Nanobody mutations against a NifU C-terminal domain protein

The target is the NIF system FeS cluster assembly NifU C-terminal domain-containing protein.

Target sequence: MKERVQEVLNKIRPGLQADGGDVELIDVTEDGVVKVRLQGACGGCPMAQMTLKNGIEKTLKEEIPEVKRVENV

Starting nanobody, numbered sequentially along the chain: QVQLQQSGGGLVQAGGSLRLSCAASGRTDGVFASGWFRQAPGKEREFVGGIDLVDGSTTYADSVRGRFTISRDDAKATVYLQMNSLKPEDTAVYYCATNRFIVTPSGARMRTIWGQGTQVTVSS

This is the structural model for those sequences.
Amino acid sequence: MKERVQEVLNKIRPGLQADGGDVELIDVTEDGVVKVRLQGACGGCPMAQMTLKNGIEKTLKEEIPEVKRVENV
Amino acid sequence: QVQLQQSGGGLVQAGGSLRLSCAASGRTDGVFASGWFRQAPGKEREFVGGIDLVDGSTTYADSVRGRFTISRDDAKATVYLQMNSLKPEDTAVYYCATNRFIVTPSGARMRTIWGQGTQVTVSS
């Protein structure tokens, strides 16, 4: 599962990098919790954190039904 | 695109209350969070509070925690900031903002949309 999650995140990262941010995959638990770290411009604003967490979660669930939720760590 | 229209604000005595409104119109796909910022004269704009539009959770700056409350009316596409126990230090132009997250074939983009600003003045 972790490799599949990383592949999906890699599609998202170029757009975030263009805006001065990024996302790092930290862990994928056995029960489908995906732990990420939002970096740069994406990591400093609570609204950006909420938006990216929910947007990444929606995208991951569409590609990988086993994903339960995304957490920003 | 998304447009934000603010209303409310004005002059109030210390200890008083005001409610600000932020109504969204246009395309709302990819809108997952909304919030409030403020800017006092000669200072940098600061975060006041935000709401996760998916799970309803809220976050507040320490300076306003316990005094300000964010709520929403989904039918009206409107987010509110209830400001209680106002202090002269709360005097500022208040801005609502929303983030929109868009996934395209070339990747993902996040954009911030700002309201026009509303003056809040708290007299002592």

None of these binders has been made or tested; all structures and outcomes are computed.

1. What do Phe101→Met, Val103→Leu and Arg109→Glu do in the binder's CDR3? Prediction: The variant ranks worse than the starting design. Met101 keeps the ring's contact with target Gly55 but loses Leu52, while Leu103 only grazes target Thr59, as valine did. Glu109 gives up a salt bridge to target Asp19, plausibly because like charges repel.

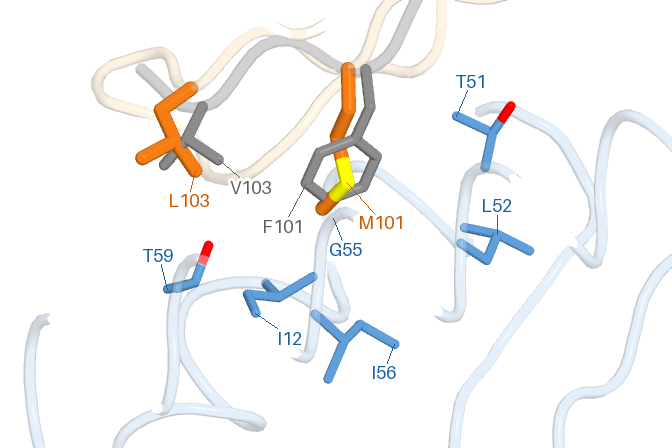
Phe101→Met and Val103→Leu near target Leu52, Gly55 and Thr59, with old side chains gray, new ones orange and target residues blue. In every panel, a dashed line is a polar contact in that particular model; only those that persist from model to model count as bonds in the text.

2. How do Phe32→Leu, Asp52→Val and Thr98→Ile compare with the start? Prediction: Predicted binding is essentially unchanged, and the start remains the running best. Phe32 in CDR1 covers target Thr51, Asn54, Gly55 and Lys58, whereas leucine reaches only Thr51. Val52 in CDR2 still meets target Met50 but cannot hydrogen-bond to Asn54, and position 98 stays peripheral. Framework Phe37 gains target Cys45, but the contacts do not clearly explain why the losses are tolerated.

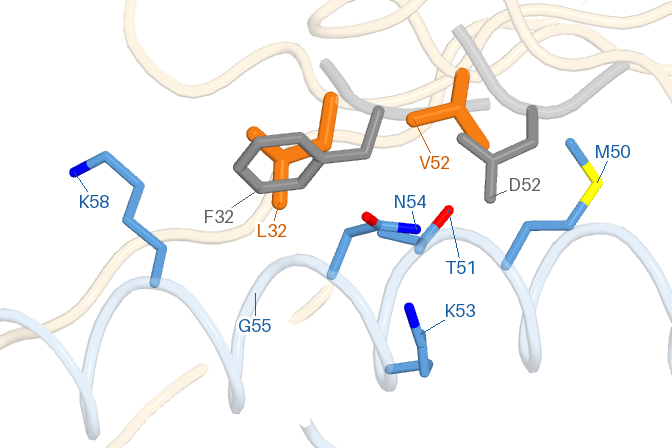
Phe32→Leu and Asp52→Val beside target Met50, Thr51, Asn54 and Lys58.

3. What follows from Ser34→Met in CDR1? Prediction: Predicted affinity rises, making this the running best. Both side chains only brush target Met47, so the contacts do not explain the gain. Methionine may improve packing within the nanobody itself.

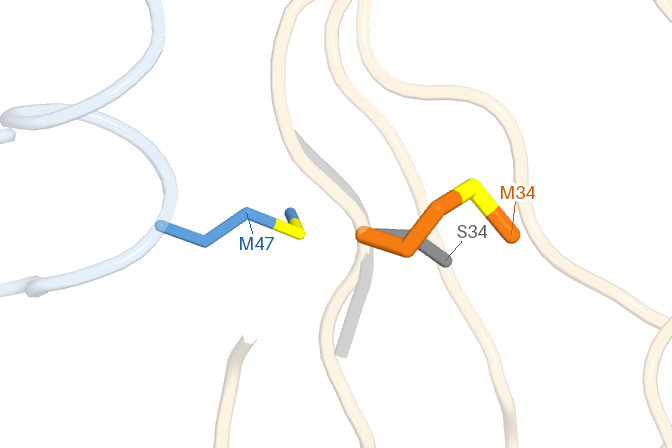
Ser34→Met near target Met47.

4. With Met34 in place, what about Gly50→Tyr, Ser106→Tyr and Ala108→Val? Prediction: Predicted affinity falls sharply. Tyr50 in CDR2 reaches target Gln49 and Met50, which glycine hardly approached, but the pose shifts and binder Phe32 leaves target Thr51 and Gly55. In CDR3, Tyr106 finds no lasting partner, and Val108 loses alanine's contact with target Ile12. The added bulk may push the binder out of position.

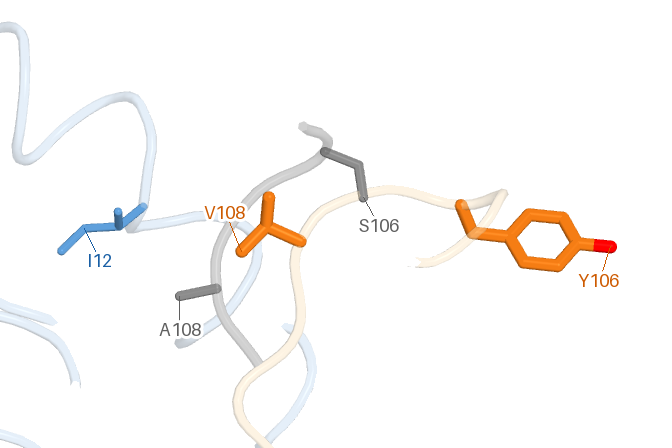
Ala108→Val and Ser106→Tyr with target Ile12.

5. How does the binder fare with Ala33→Pro, Gly35→Ala and Thr59→Ser? Prediction: It ranks far worse than the running best. In CDR1, Pro33 adds target Met47 and Thr51 to alanine's contact with Met50, and Ala35 settles against Met47. Ser59 in CDR2 remains marginal, and binder Phe32 loses target Lys58. The new contacts may come at the cost of crowding or backbone strain.

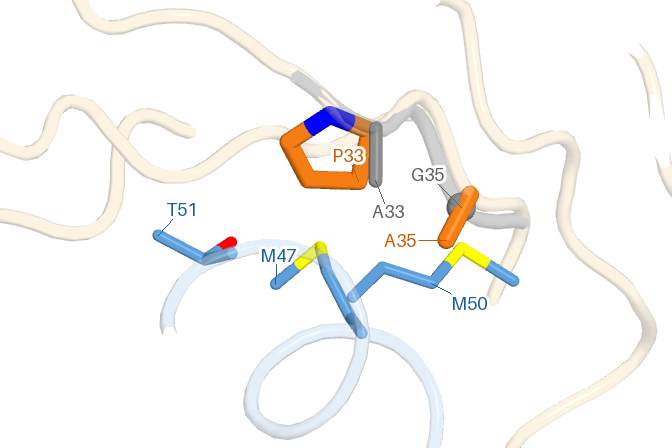
Ala33→Pro and Gly35→Ala facing target Met47, Met50 and Thr51.

6. What is the effect of Ala33→Phe, Gly50→Ala and Asn99→Asp? Prediction: The set is predicted to be strongly deleterious, and the complex cannot be modelled reliably. In the running best, Ala33 rests on target Met50, Gly50 skims that residue, and Asn99 in CDR3 lies against target Thr51. A large ring or a buried charge could disrupt this patch, but the round does not separate them.

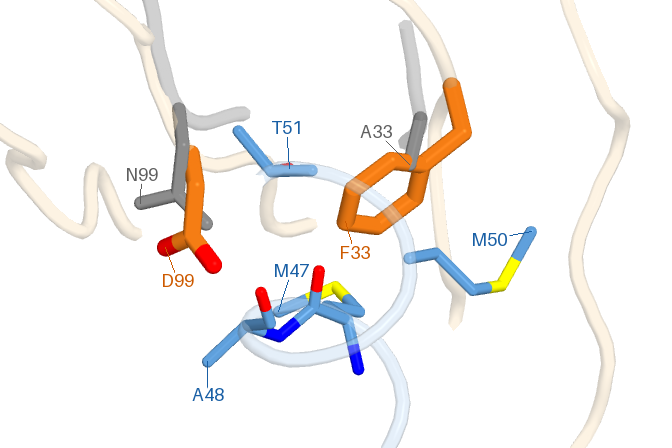
Ala33→Phe and Asn99→Asp near target Met47, Ala48, Met50 and Thr51.

7. What happens with Phe32→Leu, Thr98→Arg and Arg109→Asn? Prediction: Predicted binding is greatly reduced. Leu32 keeps target Thr51 and Asn54 but loses Gly55 and Lys58, while Arg98, like threonine, hardly reaches target Met47. Arg109, by now only loosely near target Asp19, gives way to an asparagine that hydrogen-bonds to the target's Gly15 backbone. Leu32 also appears in the neutral round 2, so it may not account for the drop alone.

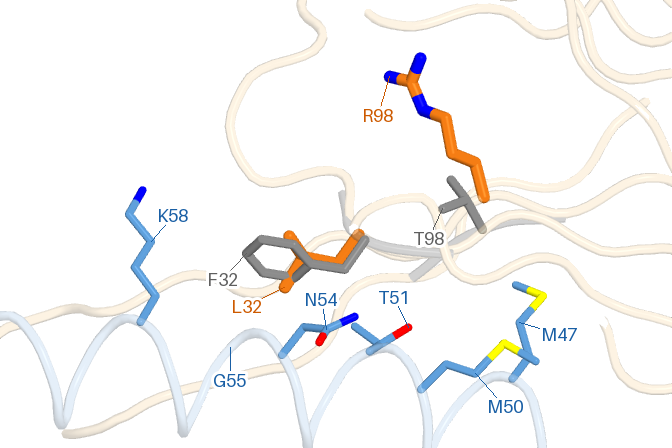
Phe32→Leu and Thr98→Arg with target Met47, Thr51, Asn54, Gly55 and Lys58.

8. How do Phe32→Val, Asp52→Met and Phe101→Asn affect the design? Prediction: It ranks much worse, with no dependable binding pose. The mutations remove both rings that meet target Gly55, along with Asp52's hydrogen bond to target Asn54. Glycine leaves a flat patch on a helix, which aromatic rings probably cover better than small side chains do.

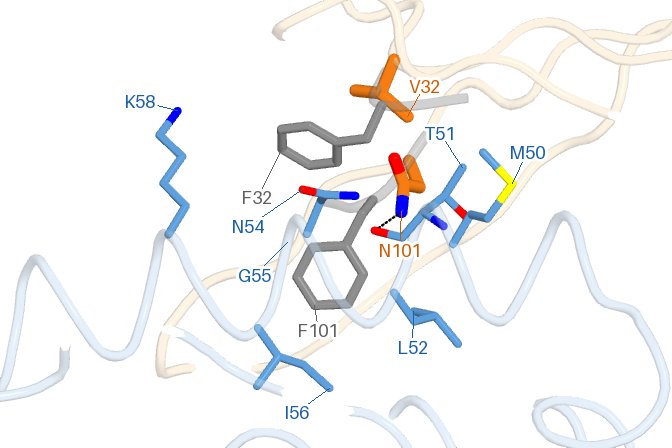
Phe101→Asn and Phe32→Val around target Thr51, Leu52, Asn54 and Gly55.

9. What does Ile51→Arg do in CDR2? Prediction: Predicted affinity decreases. Neither residue makes more than glancing contact with target Met50. Binder Asp52 and Asp55 gain salt bridges to target Lys53, while binder Ala97 loses target Met47. This isoleucine usually points into a nanobody's core, where a charge could be disruptive.

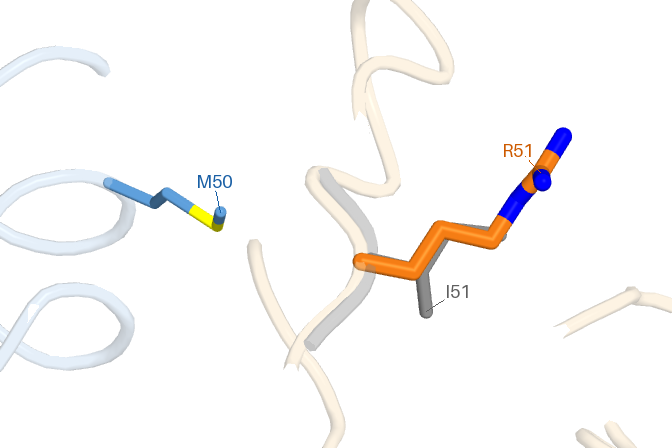
Ile51→Arg near target Met50.

10. What comes of Ala33→Leu alone? Prediction: Predicted affinity falls steeply, and no trustworthy pose emerges. Alanine's methyl group sits against target Met50, apparently with little room for more. That reading also fits the rounds containing Pro33 and Phe33.

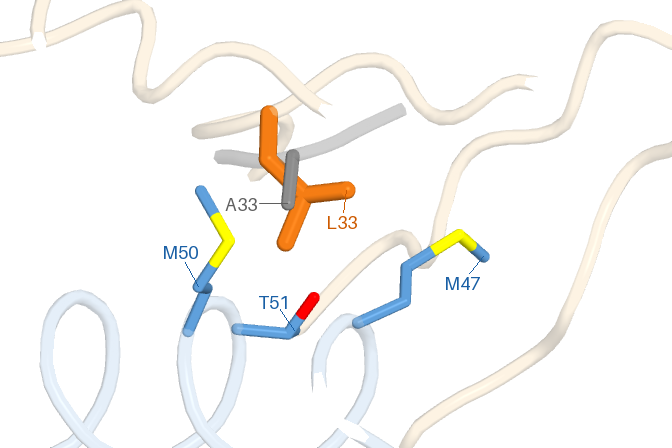
Ala33→Leu facing target Met47, Met50 and Thr51.

11. What does Ala108→Ser change in CDR3? Prediction: Predicted binding is improved, and this becomes the running best. Serine keeps alanine's contact with target Ile12 and adds a hydrogen bond to its backbone. Binder Val103 also gains Ile12, while binder Met110 leaves target Ala48 and Thr51. A small hydroxyl-bearing side chain seems well suited to anchoring the loop here.

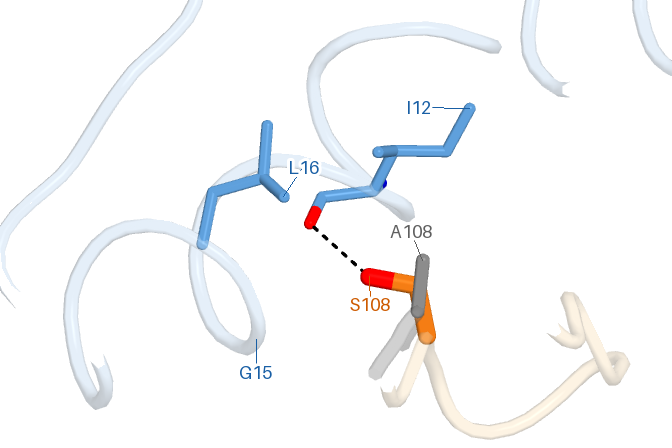
Ala108→Ser beside target Ile12, Gly15 and Leu16.

12. With Met34 and Ser108 carried forward, how do Phe32→Tyr, Gly50→Ala and Thr59→Ser fare? Prediction: The combination ranks better and becomes the running best. Tyr32 preserves the ring's contacts with target Thr51, Asn54, Gly55 and Lys58, and Ala50 sits against target Met47 and Met50, where glycine offered little. Ser59 stays at the fringe, and binder Phe101 gains target Thr51. Filling a small hydrophobic gap may help, though no single mutation can be credited.

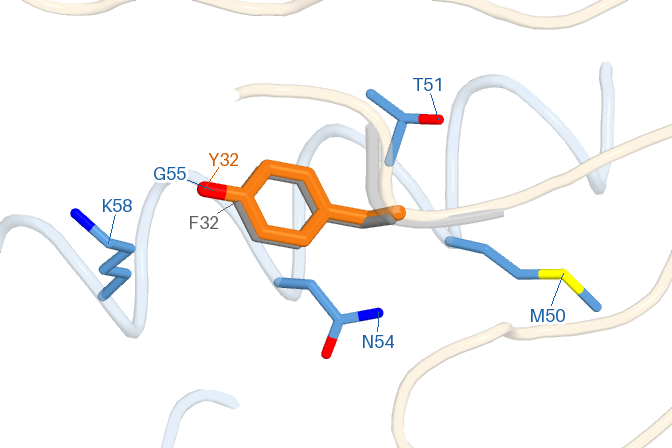
Phe32→Tyr against target Thr51, Asn54, Gly55 and Lys58.

13. What results from Ala33→Tyr, Ala97→Trp and Phe101→Tyr? Prediction: Predicted affinity decreases greatly, and the binder cannot be placed with confidence. The two alanines had fitted against target Met50 and Met47 respectively, and Phe101 against target Ile12, Thr51, Leu52 and Gly55. Round 10 suggests that bulk at 33 could be enough, leaving the other two mutations hard to judge.

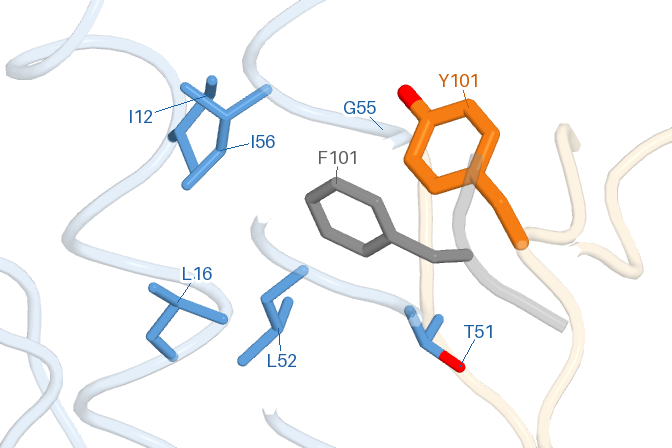
Phe101→Tyr, laid onto the earlier design's pose, with target Ile12, Thr51, Leu52 and Gly55.

14. How do Gly35→Ser, Asp52→Ser and Ser59→Thr compare with the running best? Prediction: Together they are predicted to be deleterious. Ser52 loses aspartate's hydrogen bond to target Asn54 and its close contact with Met50, while binder position 59 remains marginal. Ser35 meets target Met47 as binder Phe37 and Ala50 lose it, suggesting that serine intrudes on the methionine's space.

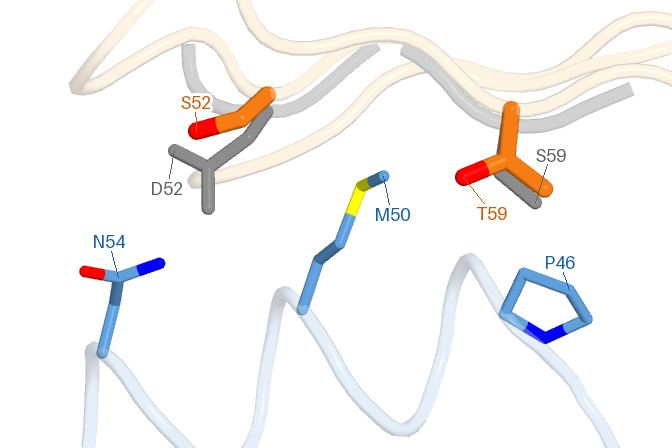
Asp52→Ser and Ser59→Thr near target Pro46, Met50 and Asn54.

15. What is the result of Ser108→Tyr? Prediction: The variant ranks worse. Tyrosine spreads over target Ile12, Gly15 and Leu16 but forfeits serine's backbone hydrogen bond. Binder Val103 loses target Ile12 and binder Phe101 loses target Thr51, so the ring may displace the loop.

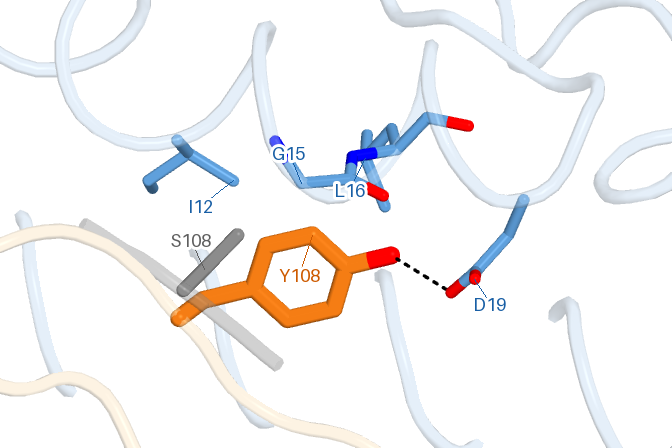
Ser108→Tyr with target Ile12, Gly15, Leu16 and Asp19.

16. And Ser108→Glu? Prediction: Predicted affinity falls a long way. Glutamate loses both the hydrogen bond and the packing at target Ile12 and forms no stable replacement. A carboxylate cannot donate that bond and probably suits these nonpolar surroundings poorly.

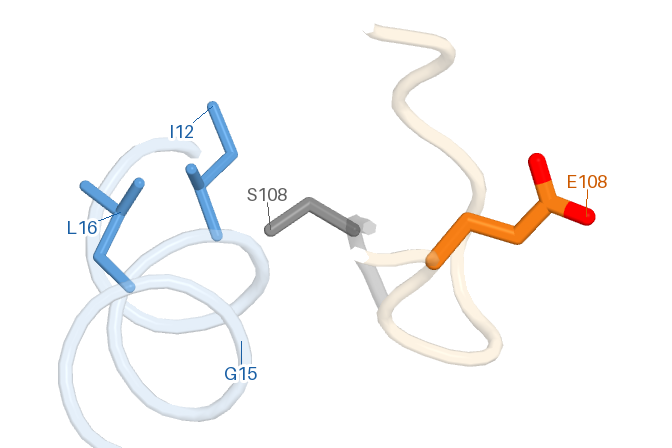
Ser108→Glu near target Ile12, Gly15 and Leu16.

17. What about Ser108→Val? Prediction: Predicted binding is reduced. Valine still touches target Ile12 but has no hydroxyl to bond with its backbone. Binder Val103 loses Ile12 and binder Tyr32 loses target Lys58. New contacts, including a salt bridge from binder Asp52 to target Lys53, apparently do not compensate.

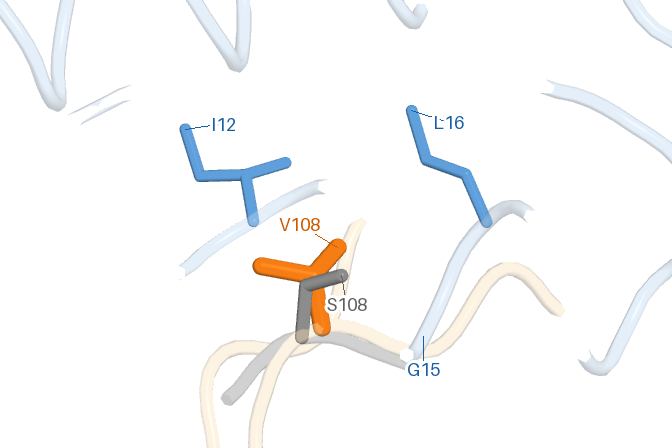
Ser108→Val beside target Ile12, Gly15 and Leu16.

The best design overall is that of round 12, carrying Phe32→Tyr, Ser34→Met, Gly50→Ala, Thr59→Ser and Ala108→Ser. It ranks far better than the start, and its interface is predicted with confidence.

Final sequence: QVQLQQSGGGLVQAGGSLRLSCAASGRTDGVYAMGWFRQAPGKEREFVGAIDLVDGSTSYADSVRGRFTISRDDAKATVYLQMNSLKPEDTAVYYCATNRFIVTPSGSRMRTIWGQGTQVTVSS

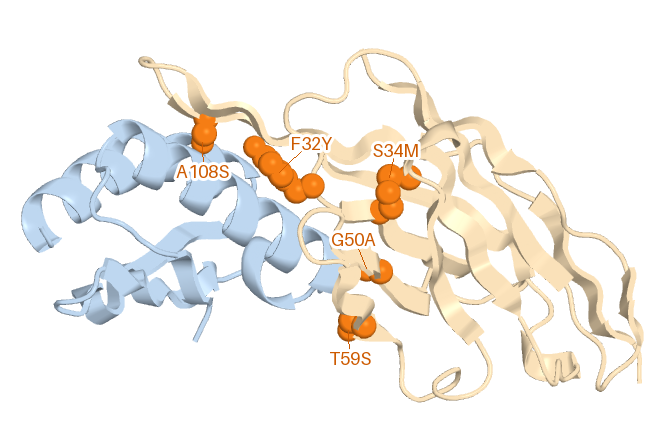
The whole final complex, with the target pale blue, the binder pale orange and side chains that differ from the start as orange spheres.

What does this target want from a binder? The predictions favor a close, largely hydrophobic fit along the target helix from Pro46 to Thr59. Aromatic rings at binder positions 32 and 101 cover the area around target Thr51 and Gly55, although Leu32 is tolerated in one combination. Small residues at binder 33, 35, 50 and 97 leave room for target Met47 and Met50, while framework Phe37 and Phe47 meet target Met47 and Pro46 respectively.

Among polar contacts, the predictions favor serine at binder 108, bonding to the target's Ile12 backbone, over alanine, valine, tyrosine or glutamate. Binder Asp52 bonds to target Asn54, though the evidence that it is needed is mixed. Methionine is preferred to serine at binder 34, despite little direct contact.

The clearest things to avoid are bulk at binder 33, arginine at 51, and a large or acidic side chain at 108. Extra contacts alone do not raise predicted affinity, especially when they seem to disturb the existing fit.